Researcher: How does an antibody grip a surface where positively charged lysines and arginines lie among nonpolar side chains? That is the problem at this site on a bacterial PqqD family protein.

The target sequence is: MSTVMGKRVKKVSQNYMDTVMHHNPEYKWSVNEDGIVVIDVINKGIHHKIAQKFFHKPETSHISLDKHGSKLWISIDGSKTVYDILNIMSDAFPDEKKYMLNRVIAFMQTLQNNKFIYADTNKKQQ

The starting Fv is: VH: QVQLVQSGAEVKKPGASVKVSCKASGYTFTDYLVNWVRQAPRQGLEWMGMIDPDDGETRYAQKFKDRVTMTRDTSTSTVYMELSSLRSEDTAVYYCARDDIKKPDKEAIDYWGQGTLVTVSS VL: DIVMTQTPLSLSVTPGQPASISCRSSESLLLFGIPNYLYWYLHKPGQPPQLLIYLASKRASGVPDRFSGSGSGTDFTLKISRVEAEDVGVYYCMQLKKLPFTFGGGTKVEIK

Predicted starting complex, target first:
Amino acid sequence: MSTVMGKRVKKVSQNYMDTVMHHNPEYKWSVNEDGIVVIDVINKGIHHKIAQKFFHKPETSHISLDKHGSKLWISIDGSKTVYDILNIMSDAFPDEKKYMLNRVIAFMQTLQNNKFIYADTNKKQQ
Amino acid sequence: QVQLVQSGAEVKKPGASVKVSCKASGYTFTDYLVNWVRQAPRQGLEWMGMIDPDDGETRYAQKFKDRVTMTRDTSTSTVYMELSSLRSEDTAVYYCARDDIKKPDKEAIDYWGQGTLVTVSS
Amino acid sequence: DIVMTQTPLSLSVTPGQPASISCRSSESLLLFGIPNYLYWYLHKPGQPPQLLIYLASKRASGVPDRFSGSGSGTDFTLKISRVEAEDVGVYYCMQLKKLPFTFGGGTKVEIK
């Protein structure tokens, strides 16, 4: 199994690579007939209410991931590390390997910053 | 201060090979990918392939896969593109271009060499 | 391969007037539903290609604010709010989503 950790990933620590990720159970999600993950987001809070009123957004938004995002999302199972997920993605999309690593990390950080996933500190529980 | 300086123009006969050099300066050579792109007269831009100068790994467009070889020399911060079995339709300006993939929110092929005209004629 | 289709093939523009160039991709240029891997280049006579817009809408360093990019998914637009003589050349869209990287056929912009 080839590593995707080469010189291109300068801004992430080995500790991040060993992190186990979990879906946030507060977001429902499903897989449609095309194998695409759809995440249900309930629009709440003042900024969401303003968006509903002025931009005509629905109370519940459905976020469809693409093929790559769907593969990544499904691979997050509460037991795989970031490193495991990077290798799964590299194996699934081998022609994209040189570009894949930083793109996957950035997507995972986006999911984490928006609370769609959360990190466990390591595989061993405290 | 980032520069990519390519070797000079070349005139070749059909069936020959050409090797174009691209010397990088002003940045850490092994931190960036290098792409090769060509433009034939009155044609658009065409991607040929890329090389990672850190480990020498390459990816080639299928059209060129059997005729192109990309290499690098880290001691001189230089990449090379060699195209063999030249035909008249290989007459083009050949460019090397630096590819920044370190930050996904800033990914770009940002700096290009000056271009190398390769003319293939009888 | 992702096919990139540009329209129009050419523009003849009075200086100071706006210009608009369309690029359409054969598949979505979103990856993970987030950045559009769509780029705009200007190829001026006698010069290498110059990056204008990266990730569909971001201006490259040193590019004047009269250039703007917009669009998402498969449909993208480059706008020049007021064309100047130095803007003459051929404009290309390019995708960096997946190999092989591909360019649009180009749009030649000239001053009338």

Modeller: All the structures and effects here are predictions from a model, with no experimental test behind them. Numbering runs sequentially along each chain. Binder residues carry VH or VL, and unlabelled residues are the target's. Each candidate is built on, and compared with, the best design so far.

Researcher: What does VL L31N+F32D+L99Q do?

Modeller: Predicted binding is much weaker. Originally VL Phe32 nestles among His68, Leu72, Met89 and Phe107, VL Leu31 rests on His68 and Arg103, and VL Leu99 grazes Asp95. Losing nonpolar packing is a plausible cause, but the candidate cannot be placed reliably, so its contacts are unknown.

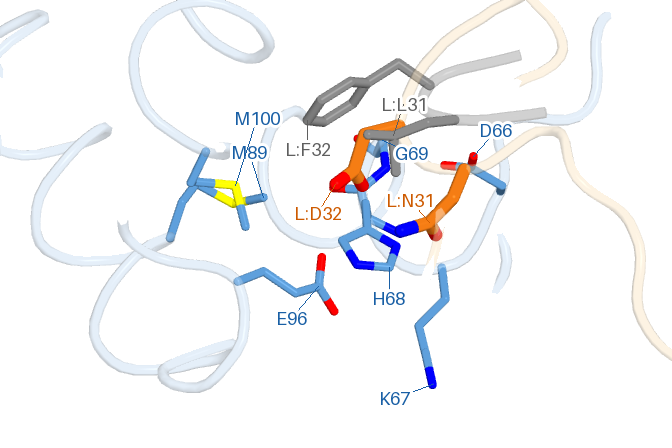
VL L31N+F32D is overlaid on the earlier pose near Asp66, His68 and Met89, with old side chains gray, new ones orange and target residues blue. In every panel, a dashed line is a polar contact in that particular model; a bond that most other predictions lack is treated as absent in the text.

Researcher: And VH L33R?

Modeller: Predicted binding is essentially unchanged, so leucine stays. Arginine still lies against Tyr99 but brings a like charge near Arg8. VH Asp99 loses its hydrogen bond to Tyr99 while VH Asp31 gains a salt bridge to Lys11, changes that may cancel.

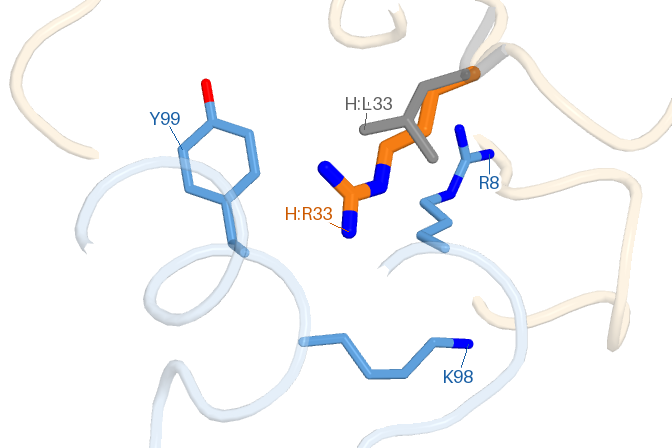
VH L33R is shown with Arg8, Lys98 and Tyr99.

Researcher: What about VH D52L+P53L?

Modeller: The calculation disfavors it. VH Asp52 forms salt bridges with both Arg8 and Lys98, whereas leucine only leans on Lys98. VH Pro53 hardly reaches Arg8, and its replacement makes no lasting contact. The lost charge is the likelier cause, though the two changes are not separated.

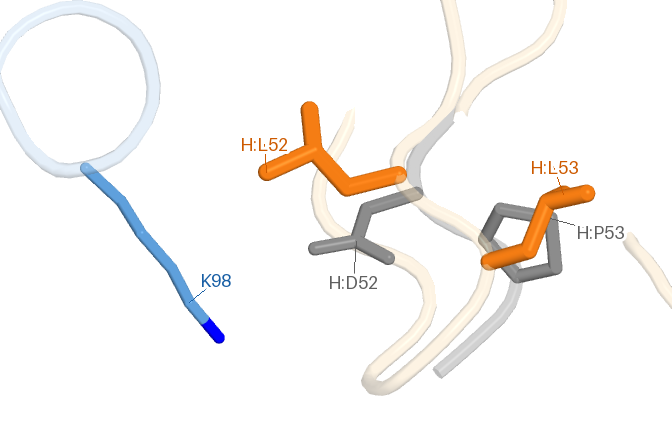
VH D52L+P53L is shown with Lys98.

Researcher: How does VH P53W + VL I34Y fare?

Modeller: It is computed to be about neutral and is not kept. Neither new ring settles on the target, and the contacts of VL Ile34 with Phe107 and Thr110 disappear. The contacts do not explain why this costs so little.

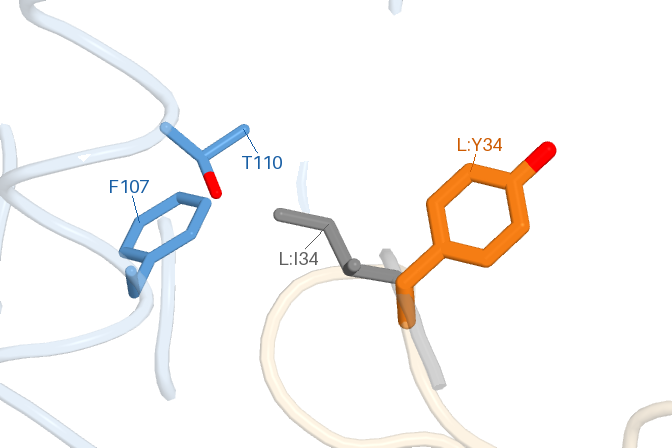
VL I34Y is shown with Phe107 and Thr110.

Researcher: And VH K102T + VL L96T?

Modeller: The modelled interaction gets stronger, and both replacements are carried forward. VH Thr102 gives up a backbone hydrogen bond to the target's Asn102, while VL Thr96 retains one to Arg103. The benefit may be indirect, since VH Pro104 now meets Ile105, VH Glu107 meets Tyr99, and VH Asp31 pairs with Lys11. Neither threonine can be credited alone.

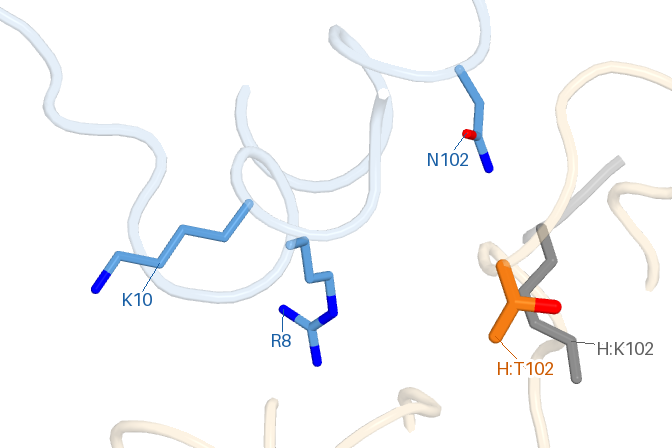
VH K102T is shown with the target's Arg8, Lys10 and Asn102.

Researcher: What happens with VH D52Q?

Modeller: It is strongly disfavored by the calculation. Glutamine offers a hydrogen bond to Lys98 in place of salt bridges to Arg8 and Lys98, and nearby VH links to Lys7 and Arg8 also go. Together with the leucine candidate, this suggests that the position needs a negative charge, for which a neutral polar group is a poor substitute.

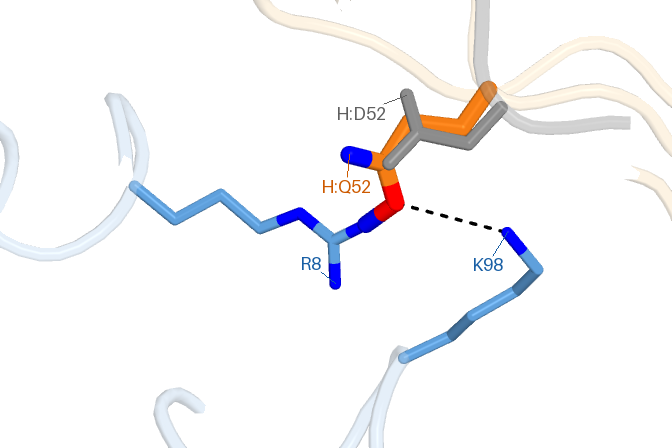
VH D52Q is shown with Arg8 and Lys98.

Researcher: And VH R59K+I101H + VL Y37W?

Modeller: This candidate is far less likely to bind, by the model. VH Lys59 gains a salt bridge to Asp95, and VL Trp37 still lies against Arg103. However, VH His101 keeps only the Arg8 contact, losing isoleucine's packing against Tyr99 and its backbone hydrogen bond to Asn102. That loss may dominate, but any of the three replacements could contribute.

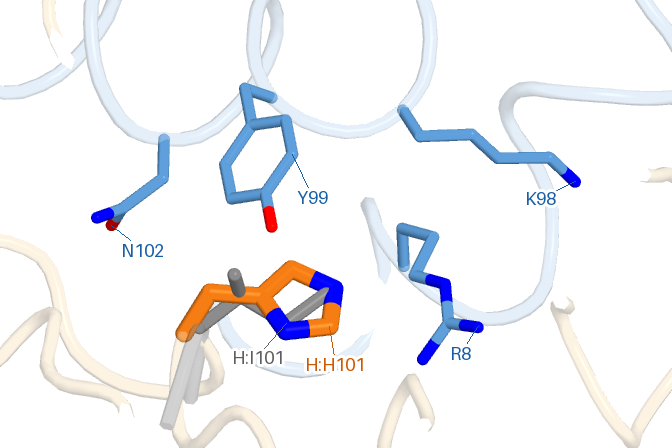
VH I101H is shown with Arg8, Lys98, Tyr99 and Asn102.

Researcher: What does VH E57D+E107M give?

Modeller: Predicted binding is weaker. The shorter VH Asp57 holds Lys98 but no longer reaches Lys97. VH Met107 touches Tyr99 and Asn102 but cannot reproduce glutamate's salt bridge to Arg103. Either missing charge pair could matter.

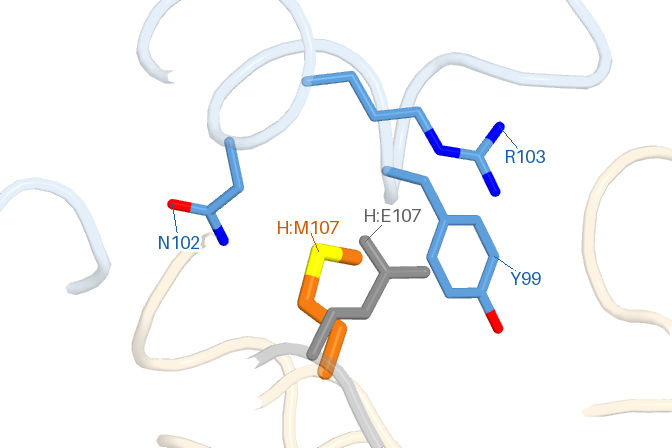
VH E107M is shown with Tyr99, Asn102 and Arg103.

Researcher: And VH Y32F?

Modeller: The calculation shows no real preference, so tyrosine stays. Either ring merely brushes Arg8, and the hydroxyl appears to add little in this design.

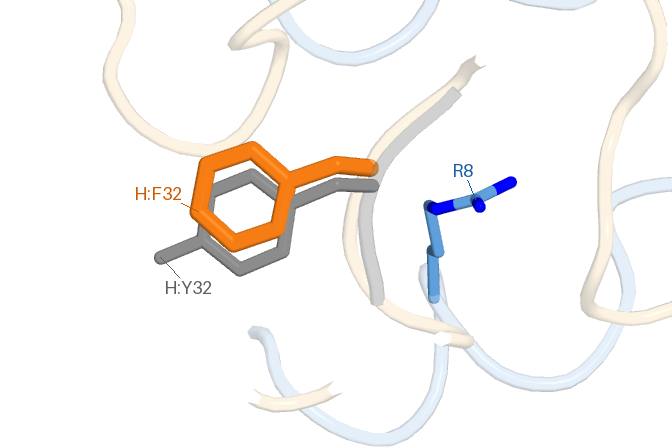
VH Y32F is shown with Arg8.

Researcher: How about VH L33D + VL Y37N?

Modeller: The pair is computed to be unfavorable. VH Asp33 trades packing against Tyr99 for salt bridges to Arg8 and Lys98, and VL Asn37 trades packing against Arg103 for a hydrogen bond. The binder shifts, and VH Asp52 loses Lys98. The added acid may compete with an existing one, although the missing VL ring could also be responsible.

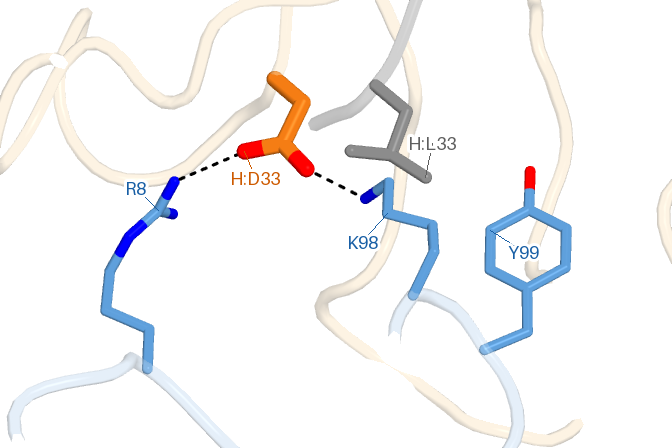
VH L33D is shown with Arg8, Lys98 and Tyr99.

Researcher: What does VH E107M do alone?

Modeller: The modelled interaction gets weaker. Methionine again keeps Tyr99, adds Asn102 and loses the salt bridge to Arg103. With the replacement isolated, it appears that extra packing does not repay the loss of that charge pair.

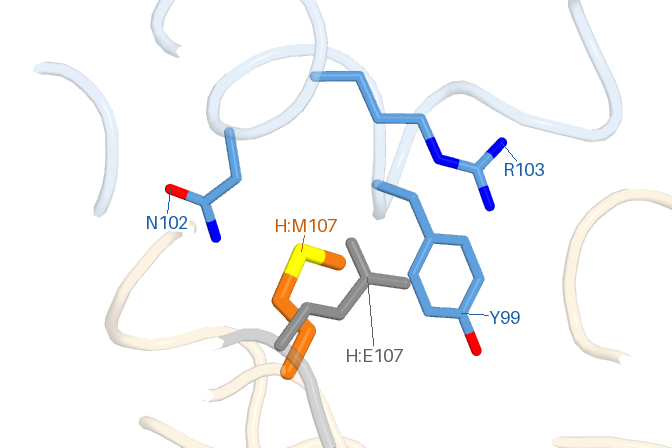
VH E107M alone is shown with Tyr99, Asn102 and Arg103.

Researcher: And VH K103D?

Modeller: It is favored by the calculation and joins the best design so far. Lysine only skims Asn102, whereas aspartate makes a backbone hydrogen bond to it and a salt bridge to Lys11. Reversing the charge probably suits this basic stretch. Elsewhere, VH Tyr32 gains a hydrogen bond to Lys10, while VH Asp31 and VH Asp54 lose their bridges to Lys11 and Lys7.

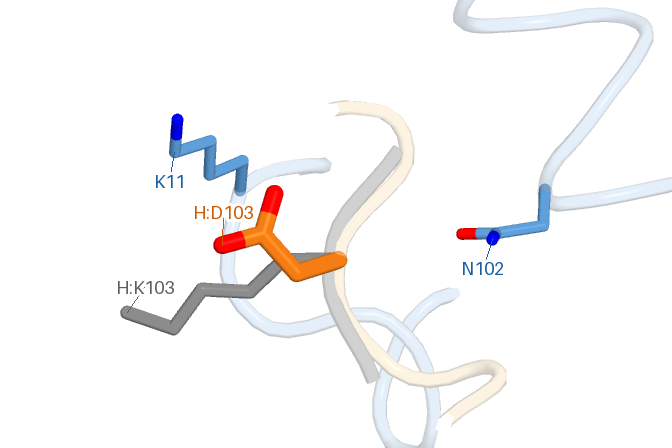
VH K103D is shown with Lys11 and Asn102.

Researcher: What about VH R59S?

Modeller: Predicted binding stays about level, and arginine is retained. Serine gives up hydrogen bonds to the backbone of Pro94 and Asp95, along with a salt bridge to Asp95. These contacts seem to bring little net benefit, perhaps because water satisfies the same groups about as well.

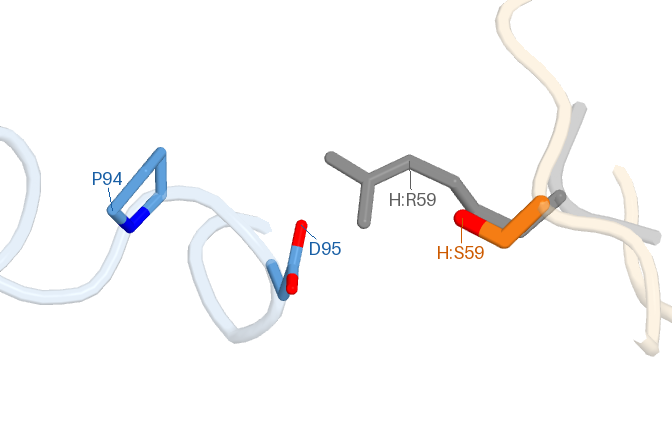
VH R59S is shown with Pro94 and Asp95.

Researcher: And VH Y32N?

Modeller: The modelled interaction hardly changes, so tyrosine remains. Asparagine loses the hydrogen bond to Lys10 and only grazes Arg8, suggesting that neither that bond nor the ring is essential.

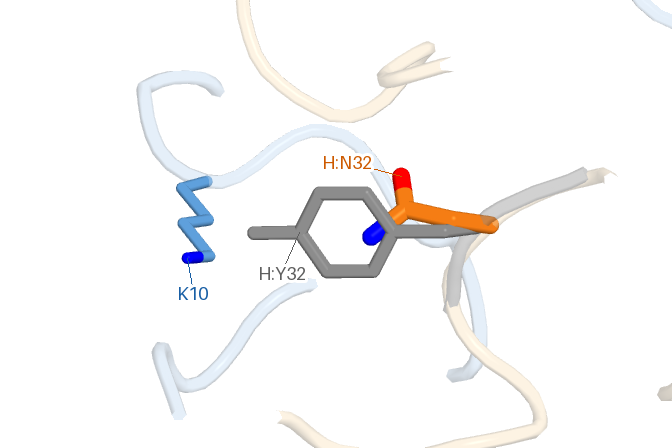
VH Y32N is shown with Lys10.

Researcher: How does VH P104V + VL I34T+P35R fare?

Modeller: Predicted binding is stronger, and all three are kept. VH Val104 stays against Asn102 and Ile105, leaves Val9 and Ala106, and adds a backbone hydrogen bond to Asn102, possibly because valine has the backbone NH that proline lacks. VL Thr34 reaches Phe107 as well as Thr110, while VL Arg35 makes only glancing contact with Ala106. Their individual contributions are unresolved.

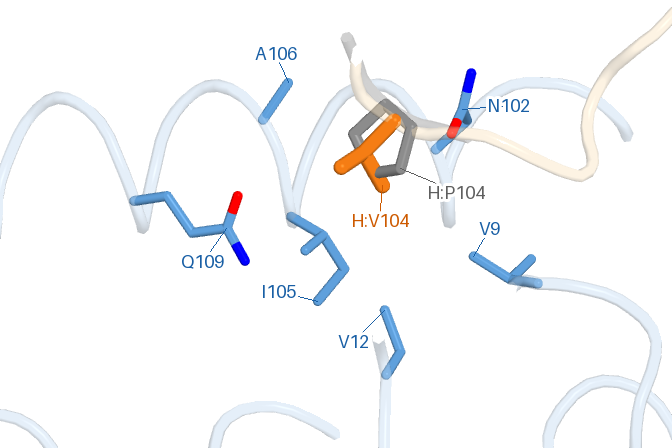
VH P104V is shown with Val9, Asn102, Ile105 and Ala106.

Researcher: And VH L33I?

Modeller: It is computed to be roughly neutral and is not adopted. Both isomers sit against Lys98 and Tyr99, so either shape seems to fit, even though VH Met50 lets go of Tyr99 and VH Glu57 of Lys97.

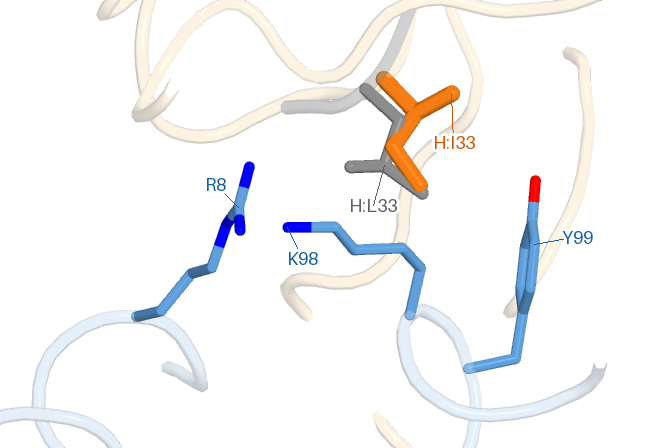
VH L33I is shown with Arg8, Lys98 and Tyr99.

Researcher: What does VH T102I + VL Y37R do?

Modeller: By the model, this candidate is less likely to bind. VH Thr102 lies against Lys10 and pairs with it backbone to backbone, whereas isoleucine contacts Arg8 instead. VL Arg37 still touches Arg103 but puts two positive charges together. The lost pairing, the repulsion or both could be responsible.

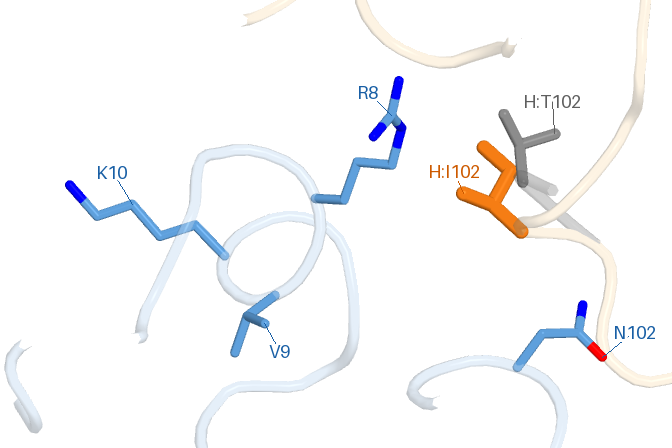
VH T102I is shown with the target's Arg8, Val9, Lys10 and Asn102.

Researcher: Which design comes out best overall?

Modeller: The one carrying VH K102T+K103D+P104V + VL I34T+P35R+L96T. Its predicted binding is much stronger than that of the starting Fv, and its interface is modelled with confidence.

Its sequence is: VH: QVQLVQSGAEVKKPGASVKVSCKASGYTFTDYLVNWVRQAPRQGLEWMGMIDPDDGETRYAQKFKDRVTMTRDTSTSTVYMELSSLRSEDTAVYYCARDDITDVDKEAIDYWGQGTLVTVSS VL: DIVMTQTPLSLSVTPGQPASISCRSSESLLLFGTRNYLYWYLHKPGQPPQLLIYLASKRASGVPDRFSGSGSGTDFTLKISRVEAEDVGVYYCMQTKKLPFTFGGGTKVEIK

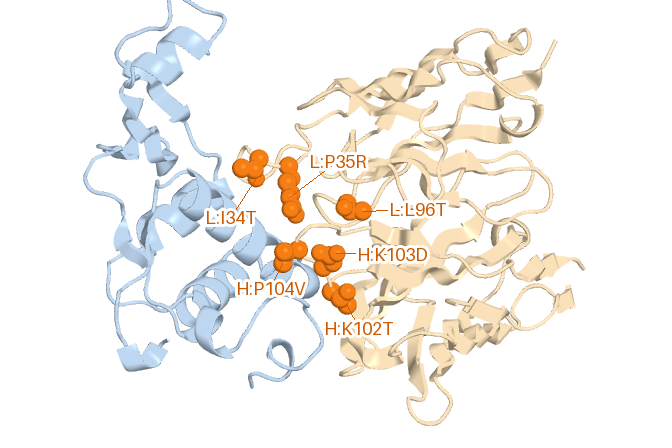
The whole final complex is shown with the target pale blue, the binder pale orange and side chains that differ from the start as orange spheres.

Researcher: So what does this target want from a binder?

Modeller: The predictions favor well-placed acids facing its basic residues. The clearest cases are VH Asp52 against Arg8 and Lys98, VH Glu107 against Arg103, and VH Asp103 against Lys11.

They also appear to favor nonpolar or aromatic side chains: VL Leu31 and VL Phe32 around His68, VH Ile101 on Tyr99, and VL Tyr37 along Arg103. VH Thr102 and VH Val104 accompany backbone hydrogen bonds to Lys10 and Asn102. The evidence for all of these comes from combined replacements, so it is less certain.

VH positions 32 and 59 tolerate change, and VH position 33 accepts side chains that preserve packing against Tyr99. The calculations argue against neutralizing the key acids and, more tentatively, against making VL positions 31 and 32 polar, crowding another acid beside VH Asp52, or placing a positive charge next to Arg103.